Nanobody variants against a SnoaL-like domain-containing protein

The target is a SnoaL-like domain-containing protein from Hyphomicrobiales.

Target sequence: MPAQVSEAEKARIERAIQAAVSGSWKEFAELTDEPFPNDASMREQFGDTSSRLQQADGNWEMTSGLGIVPDGSARLITVLIKAPPTVDIVLTLHSTSDRDDSTISIWTFFQQVNWGD

Starting nanobody, numbered sequentially along the chain: EVQLLESGGGEVQPGGSLRLSCAASGFYSFNDYLSWYRQAPGKQREWVSTIFGGVYTFYAESVKGRFTISRDNAKNTLYLQMSSLRAEDTAVYYCAKSGSYDVDFDNEDDVEYWGQGTLVTVKP

Predicted structure:
């Protein structure tokens, strides 16, 4: 059976999106179990992306995908948020297991520029 | 359009070091999976290493501790620093770009763009 995004991972995704919709950097920054490598960069990504989601006013769709690192060390969850007419938004989470006690970290939250531009 | 051009291959003695480069041309995105694959004579192409977001790195077990993947965003160039080279590292090395979601790192069907390859030969 293909692996599935866990309930804990789904909950973290939902909370991250809600923090962005509300514009709360504080709530968003508290949702990562590992520190951001560059807080200023992530805060800038958050600000730009949160503003886009607020402008979309609920008019977006989400899909998610799960990649398992070949050595079994991690699960990468990529959430693609489509908020036309602009480019897609990508939220990436790193997760250490499919269990409730997984360490779940936010790796990216930014606007994707499509190839061919 | 996206183009990937590898360089830096050559002959090296066992235990030696070599640095491969992959010059990308076209539009750059931070959310891409950039990878190295290799294909030894008579064998299937195999995943070597992946970098995501310019900072998150992953390695096949056979190269951990010996190879380092990195990216210079200003030059739009992907690197593979290879050390402690062994005969089994002899292969054509390929630079590869995959999309930003639903990527299995060792599944070459997820690769969107390939380079032409550069040959690394580790002398017996």
């Amino acid at each position: 059976m293909p692996a599935q995004v866990s309930e804990a991972e789904k909950a973290r995704i939902e909370r991250a999106i809600q923090a962005a919709v509300s514009g709360s950097w504080k709530e968003f920054a508290e949702l990562t179990d590992e520190p951001f490598p560059n807080d200023a960069s992530m805060r800038e990504q958050f600000g730009d992306t949160s503003s886009r989601l607020q402008q979309a006013d609920g008019n977006w769709e989400m899909t998610s995908g799960l990649g398992i690192v070949p050595d079994g060390s991690a699960r990468l969850i990529t959430v693609l948020i489509k908020a036309p007419p602009t480019v897609d938004i990508v939220l990436t989470l790193h997760s250490t297991s499919d269990r409730d006690d997984s360490t779940i970290s936010i790796w990216t939250f930014f606007q994707q520029v499509n190839w061919g531009d | 359009e996206v183009q990937l051009l590898e360089s830096g291959g050559g002959e090296v003695q066992p235990g030696g070091s070599l640095r491969l480069s992959c010059a990308a041309s076209g539009f750059y995105s931070f959310n891409d999976y950039l990878s190295w694959y290799r294909q030894a004579p008579g064998k299937q192409r195999e995943w070597v290493s992946t970098i995501f977001g310019g900072v998150y790195t992953f390695y096949a077990e056979s190269v951990k501790g010996r190879f380092t993947i990195s990216r210079d965003n200003a030059k739009n160039t992907l690197y593979l620093q290879m050390s402690s080279l062994r005969a089994e590292d002899t292969a054509v090395y390929y630079c590869a770009k995959s999309g930003s979601y639903d990527v299995d790192f060792d599944n070459e069907d997820d690769v969107e763009y390939w380079g032409q390859g550069t040959l690394v030969t580790v002398k017996p």

Every structure and binding outcome here comes from computation rather than experiment.

Round 1. What does F105->Y, in the binder's CDR3, do to the starting design? Prediction: It is expected to hurt. The mutation adds a hydroxyl to the ring, but neither version can be placed reliably on the target, so no contact explains the drop. The starting design remains the baseline.

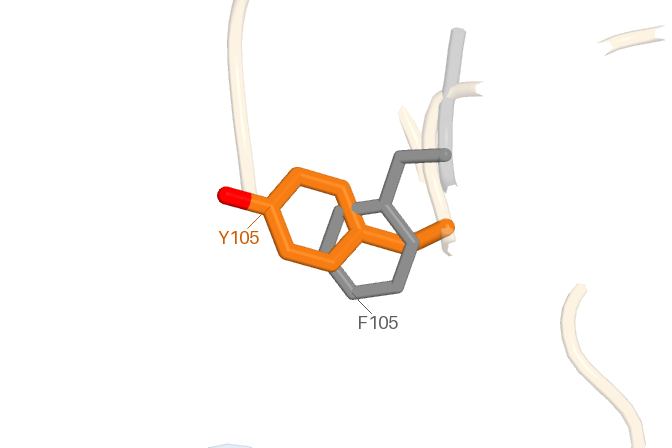
F105->Y, with the old binder laid onto the new pose, the old side chain gray and the new one orange; target residues, blue in close-ups, are too distant to be drawn. Here and below, any dashes link polar atoms that lie close in one sampled model; a bond that most other predictions lack is treated as absent in the text.

Round 2. How does the binder fare with F52->Y in CDR2 and Y101->G in CDR3? Prediction: Predicted affinity increases greatly, and a well-defined complex appears. The binder's Y52 lies against target strand residues L76, T78 and T92 and hydrogen-bonds to T92, while its G101 only grazes the target's G65 and L66. The new hydroxyl may anchor CDR2, and losing a bulky ring may let CDR3 settle, but this round cannot separate the two. Both mutations enter the baseline.

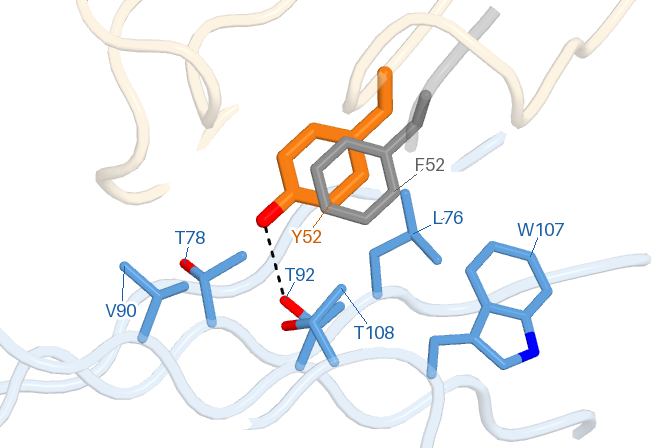
F52->Y beside target residues L76, T78, V90, T92, W107 and T108.

Round 3. What follows from F105->L in CDR3? Prediction: The variant is less likely to bind, by the model. The binder's F105 rests against the target's I68, V69 and P70. Leucine keeps the main-chain hydrogen bond with I68 but no longer packs against that residue, suggesting that it covers this hydrophobic patch less fully than the ring. The baseline keeps F105.

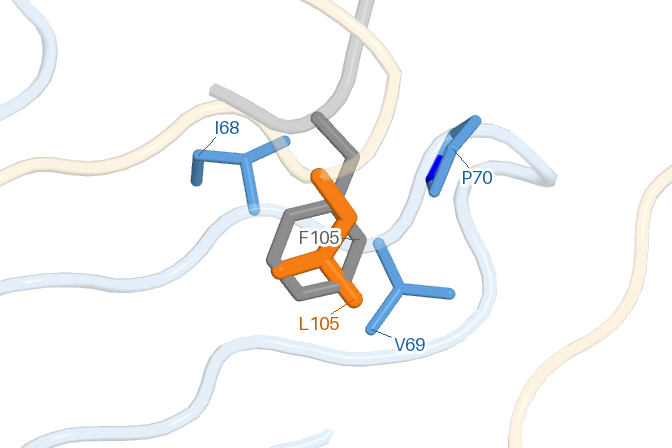
F105->L with target residues I68, V69 and P70.

Round 4. What is the combined effect of S29->A in CDR1 with S100->F and D104->E in CDR3? Prediction: Together they are expected to help. Binder position 29 trades hydrogen bonds to the target's Q112 and N114 for packing against Q112. Position 100 trades a backbone hydrogen bond to the target's T78 for a ring lying across T78, V79 and L80. The longer E104 settles against the target's I68, which D104 hardly reaches. Burying more nonpolar surface may outweigh the lost bonds, though no single mutation can be credited. All three are carried forward.

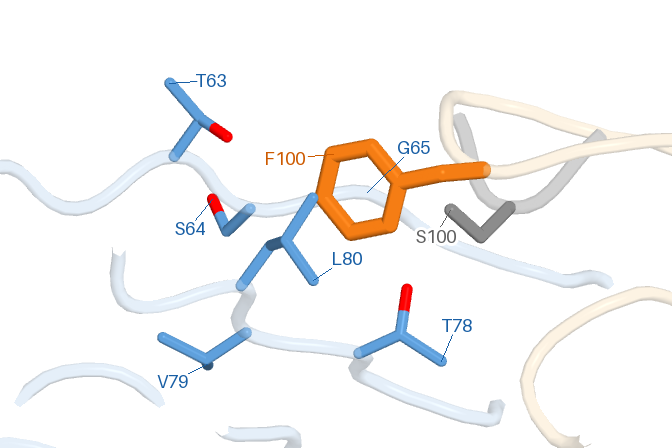
S100->F among target residues T63, S64, G65, T78, V79 and L80.

Round 5. Where do Y52->F and Y56->H in CDR2, with V103->I in CDR3, leave the design? Prediction: It comes out far behind, with no reliable placement on the target. In the baseline, the binder's Y52 hydrogen-bonds to the target's T92, its Y56 to the backbone of the target's W107, and its V103 pairs backbones with the target's L66 and I68. Removing both tyrosine hydroxyls is a plausible cause, although isoleucine may contribute. The baseline stands.

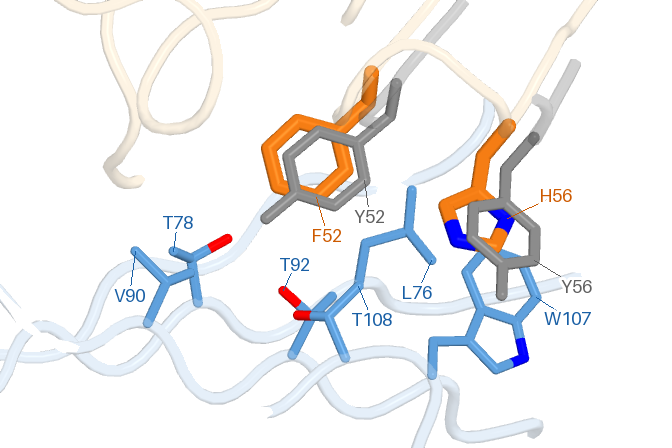
Y52->F and Y56->H near target residues including L76, T78, T92 and W107.

Round 6. What happens with Y28->I in CDR1 plus V103->F and F105->L in CDR3? Prediction: Predicted affinity decreases sharply. The binder's I28 still meets the target's W115 and adds backbone hydrogen bonds with N114 and W115, while F103 keeps its backbone pairing and reaches the target's G67. However, L105 gives up packing against the target's I68, and CDR2 contacts shift: Y52 leaves the target's L76 and T78 as Y56 picks up its P37. The losses may outweigh the gains, but the blame cannot be divided. None of these mutations is kept.

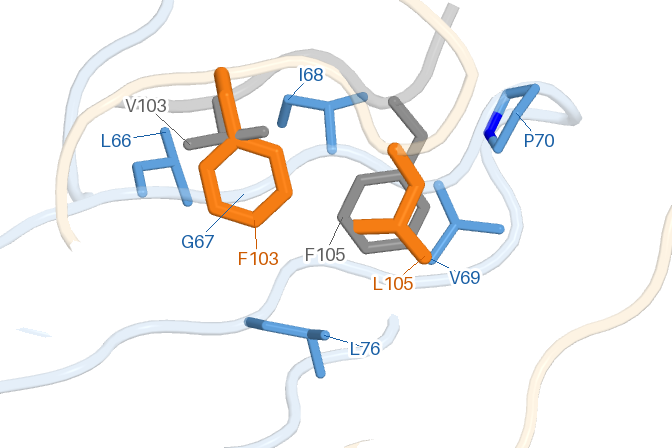
F105->L and V103->F along target residues L66 to P70, with L76.

Round 7. How do F30->Y in CDR1 and F105->I in CDR3 compare with the baseline? Prediction: The pair is much less likely to bind, by the model. The binder's Y30 retains the target's F110 and V113 and adds Q112, and I105 keeps the contacts of F105. Elsewhere CDR1 gains backbone bonds, while the binder's F58 leaves the target's W107. The target's D71 loses both a salt bridge with the binder's K64 and an unfavorable approach by its E61. These mixed changes do not clearly explain so large a drop. The baseline is unchanged.

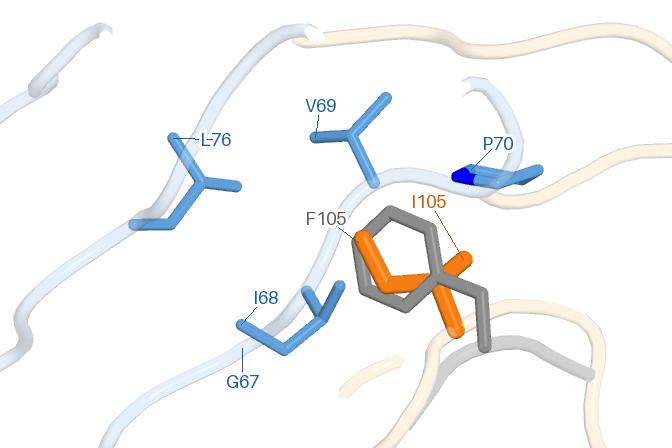
F105->I beside target residues G67, I68, V69, P70 and L76.

Round 8. What does pairing Y56->H in CDR2 with F105->L in CDR3 do? Prediction: It is expected to hurt. Histidine still lies against the target's W107 but lacks tyrosine's hydrogen bond to that residue's backbone, probably because it is shorter. Leucine again loses packing against the target's I68. Since F105->L is unfavorable alone, the histidine's share is uncertain. Neither is adopted.

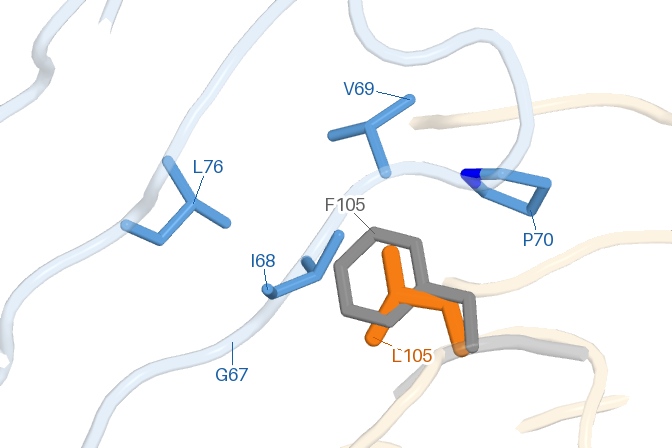
F105->L near target residues G67 to P70 and L76.

Round 9. What about V103->Y alone, in CDR3? Prediction: Predicted affinity stays about level. Valine and tyrosine make the same main-chain hydrogen bonds with the target's L66 and I68. This position seems to work through its backbone, pairing with a target strand, so the side chain may matter little. The baseline retains V103.

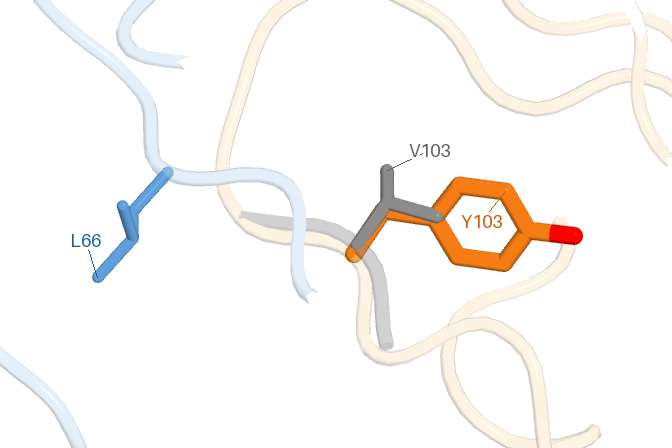
V103->Y next to target residue L66.

Round 10. How does the design respond to N31->T in CDR1? Prediction: It comes out ahead. Threonine stays against the target's V90 but drops asparagine's hydrogen bond to Q112. Meanwhile the binder's F30 gains contact with the target's V90 and T108, and framework residue W47 with the target's V69. The compact side chain may allow closer nonpolar packing that more than repays the lost bond. T31 joins the baseline.

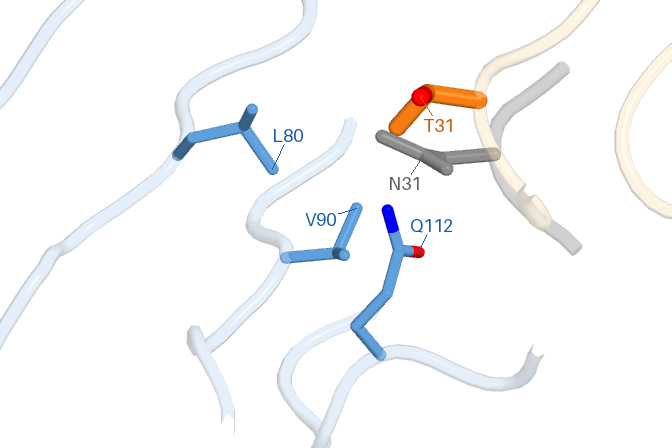
N31->T with target residues L80, V90 and Q112.

Round 11. What is the effect of Y52->F by itself, in CDR2? Prediction: Predicted affinity decreases. The ring still touches the target's L76 and T92, but the hydrogen bond to T92 and the packing against T78 disappear, with the binder's T31 now meeting T78 instead. Only a hydroxyl has been removed, which suggests that this threonine-lined patch prefers a ring with a polar tip. Y52 stays.

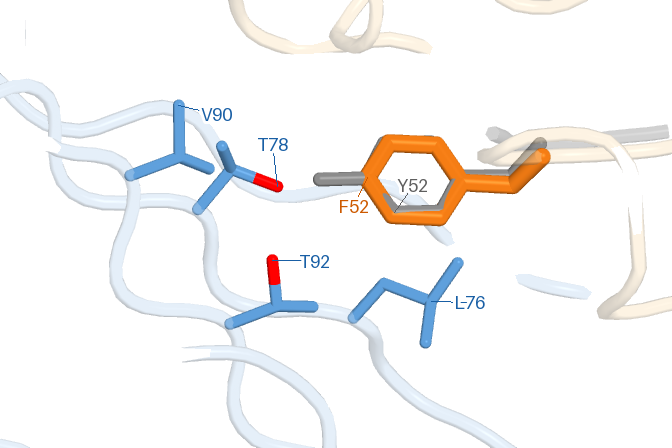
Y52->F beside target residues L76, T78, V90 and T92.

Round 12. What results from F30->S in CDR1 together with F105->L in CDR3? Prediction: By the model, this design is less likely to bind. The binder's F30 nestles among the target's V90, T108, F110 and W115 and bonds to the backbone of V113; serine retains only F110. The binder's L105 keeps its backbone bond but packs against just V69 on the target. A hydrogen bond from the binder's T31 to the target's Q112 appears, yet it seems not to make up for two thinned hydrophobic patches. Both mutations are set aside.

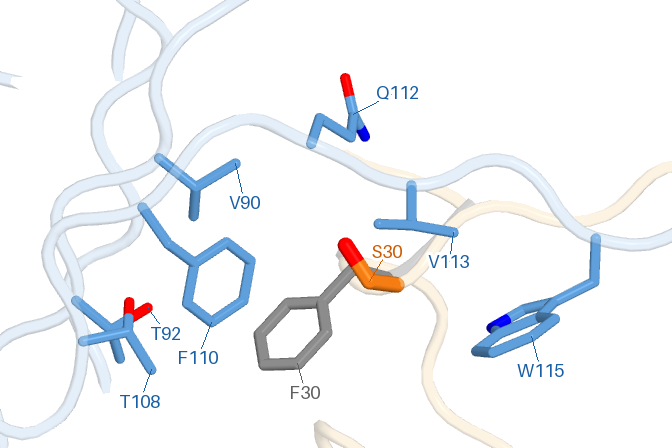
F30->S among target residues including V90, T108, F110, V113 and W115.

Round 13. How does Y56->S in CDR2 fare? Prediction: It comes out far behind the baseline. Serine still touches the target's W107 but makes no hydrogen bond to its backbone. Other contacts rearrange, with some gains, but the binder's W47 and F58 lose the target's V69 and A74, respectively. Serine's hydroxyl probably cannot reach as far as tyrosine's, and it has no ring to cover the tryptophan. The baseline keeps Y56.

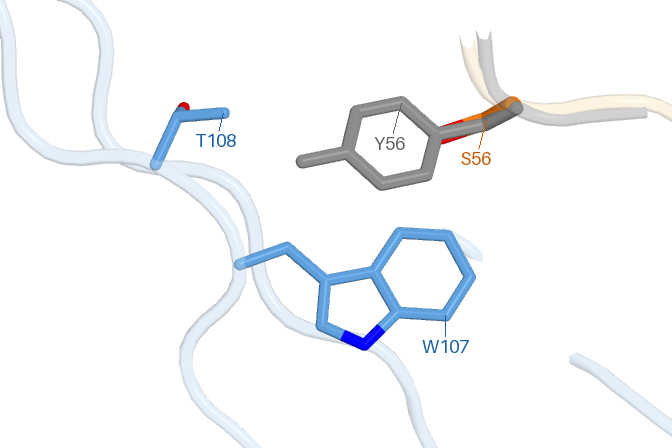
Y56->S with target residues W107 and T108.

Round 14. What do Y28->I and F30->I, both in CDR1, bring? Prediction: They are expected to hurt. Binder position 28 loses its backbone bond with the target's W115 and now only brushes it. I30 touches the target's F110 and Q112 but gives up V90, T108, W115 and the backbone bond with V113. Branched aliphatic side chains may fit this aromatic region less well than flat rings, though neither mutation is isolated. The baseline holds.

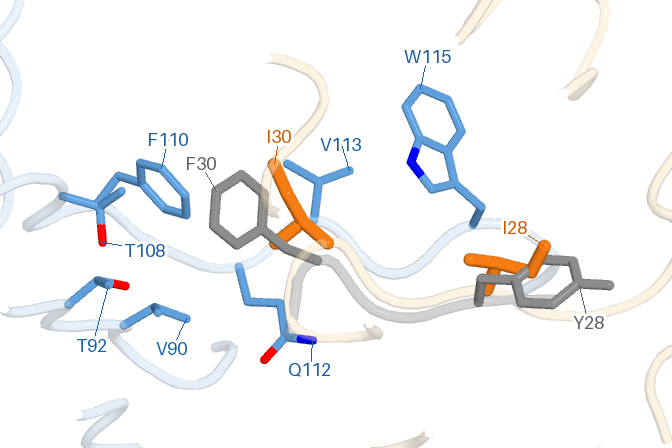
F30->I and Y28->I near target residues including F110, Q112, V113 and W115.

Round 15. What happens when F30->W in CDR1 accompanies G101->W and F105->Y in CDR3? Prediction: Predicted affinity decreases steeply, and the model no longer settles on a binding arrangement. In the baseline, the binder's F30 and F105 occupy hydrophobic patches and its G101 skims the target's G65 and L66. All three mutations add bulk, so crowding is plausible, but there are no dependable new contacts to confirm it. None is carried forward.

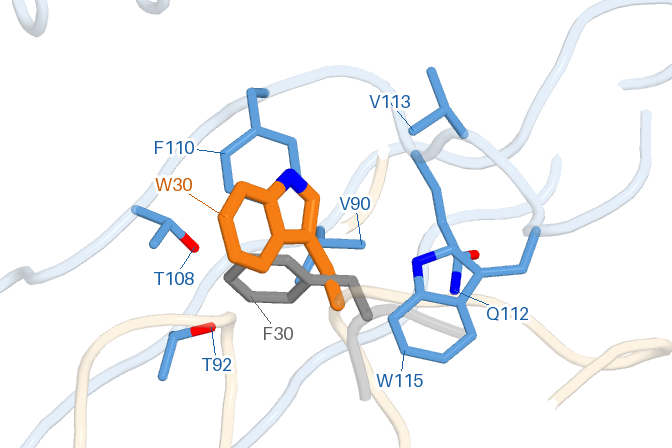
F30->W with target residues including V90, T108, F110 and W115.

Round 16. How does F27->S in CDR1 perform alongside V103->Y in CDR3? Prediction: The variant is more likely to bind, by the model. Binder position 27 only skirts the target's W115, G116 and D117 before and after, and position 103 keeps its backbone bonds. Elsewhere the binder's T31 gains a hydrogen bond to the target's Q112 and its F105 reaches G67, while its F30 and F100 lose the target's V90 and G65, respectively. V103->Y is neutral on an earlier baseline, which hints at a role for S27, but the contacts offer no clear reason. Both enter the baseline.

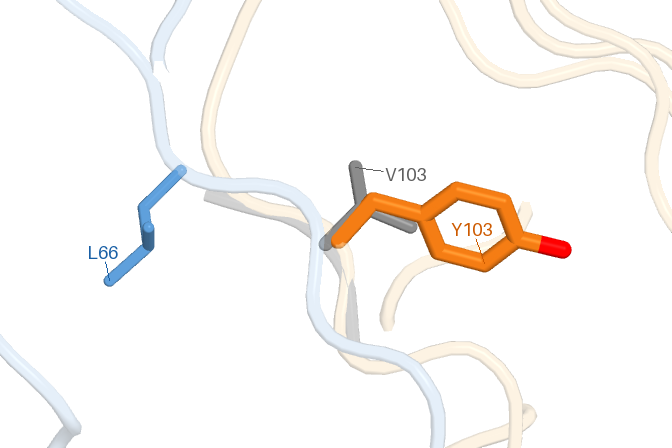
V103->Y beside target residue L66.

The best design overall is that of round 16, which comes out far ahead of the start in the prediction and has a confidently modelled interface. It carries F27->S, S29->A, N31->T, F52->Y, S100->F, Y101->G, V103->Y and D104->E.

Final sequence: EVQLLESGGGEVQPGGSLRLSCAASGSYAFTDYLSWYRQAPGKQREWVSTIYGGVYTFYAESVKGRFTISRDNAKNTLYLQMSSLRAEDTAVYYCAKSGFGDYEFDNEDDVEYWGQGTLVTVKP

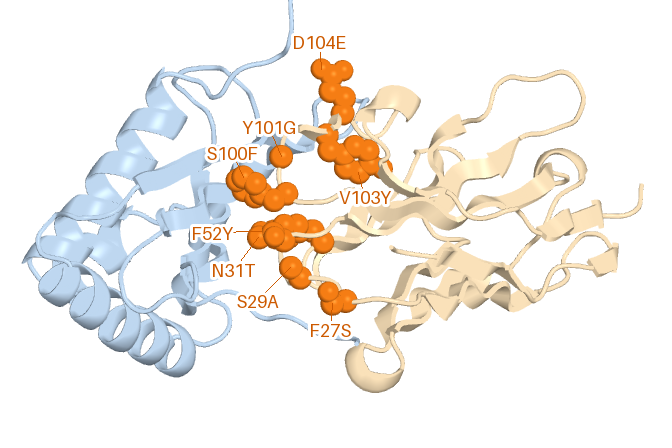
The whole final complex, with the target pale blue, the binder pale orange and side chains that differ from the start as orange spheres.

Against this target, the predictions favor aromatic side chains on its hydrophobic patches, supported by backbone hydrogen bonds. Single mutations make the clearest case for three binder residues: Y52, whose ring covers the target's L76 and T78 and whose hydroxyl appears to reach T92; Y56, against the target's W107; and F105, across the target's G67 to P70. A compact threonine is also preferred to asparagine at binder position 31, beside the target's V90.

Combined mutations give less direct support for the binder's F30 among the target's T108, F110 and W115, its Y28 against W115, and its F100 over the target's T78 and L80. Binder position 103 pairs backbones with the target's L66 and I68 and accepts valine or tyrosine, while small residues at positions 27, 29 and 101 accompany predicted gains.

The predictions disfavor removing the hydroxyl at binder position 52, shrinking position 56 to serine, and replacing F105 with leucine or tyrosine. Every combination that replaces F30 also falls behind, whether the new side chain is smaller or larger, so each ring appears to need a match to its own patch in size and polarity.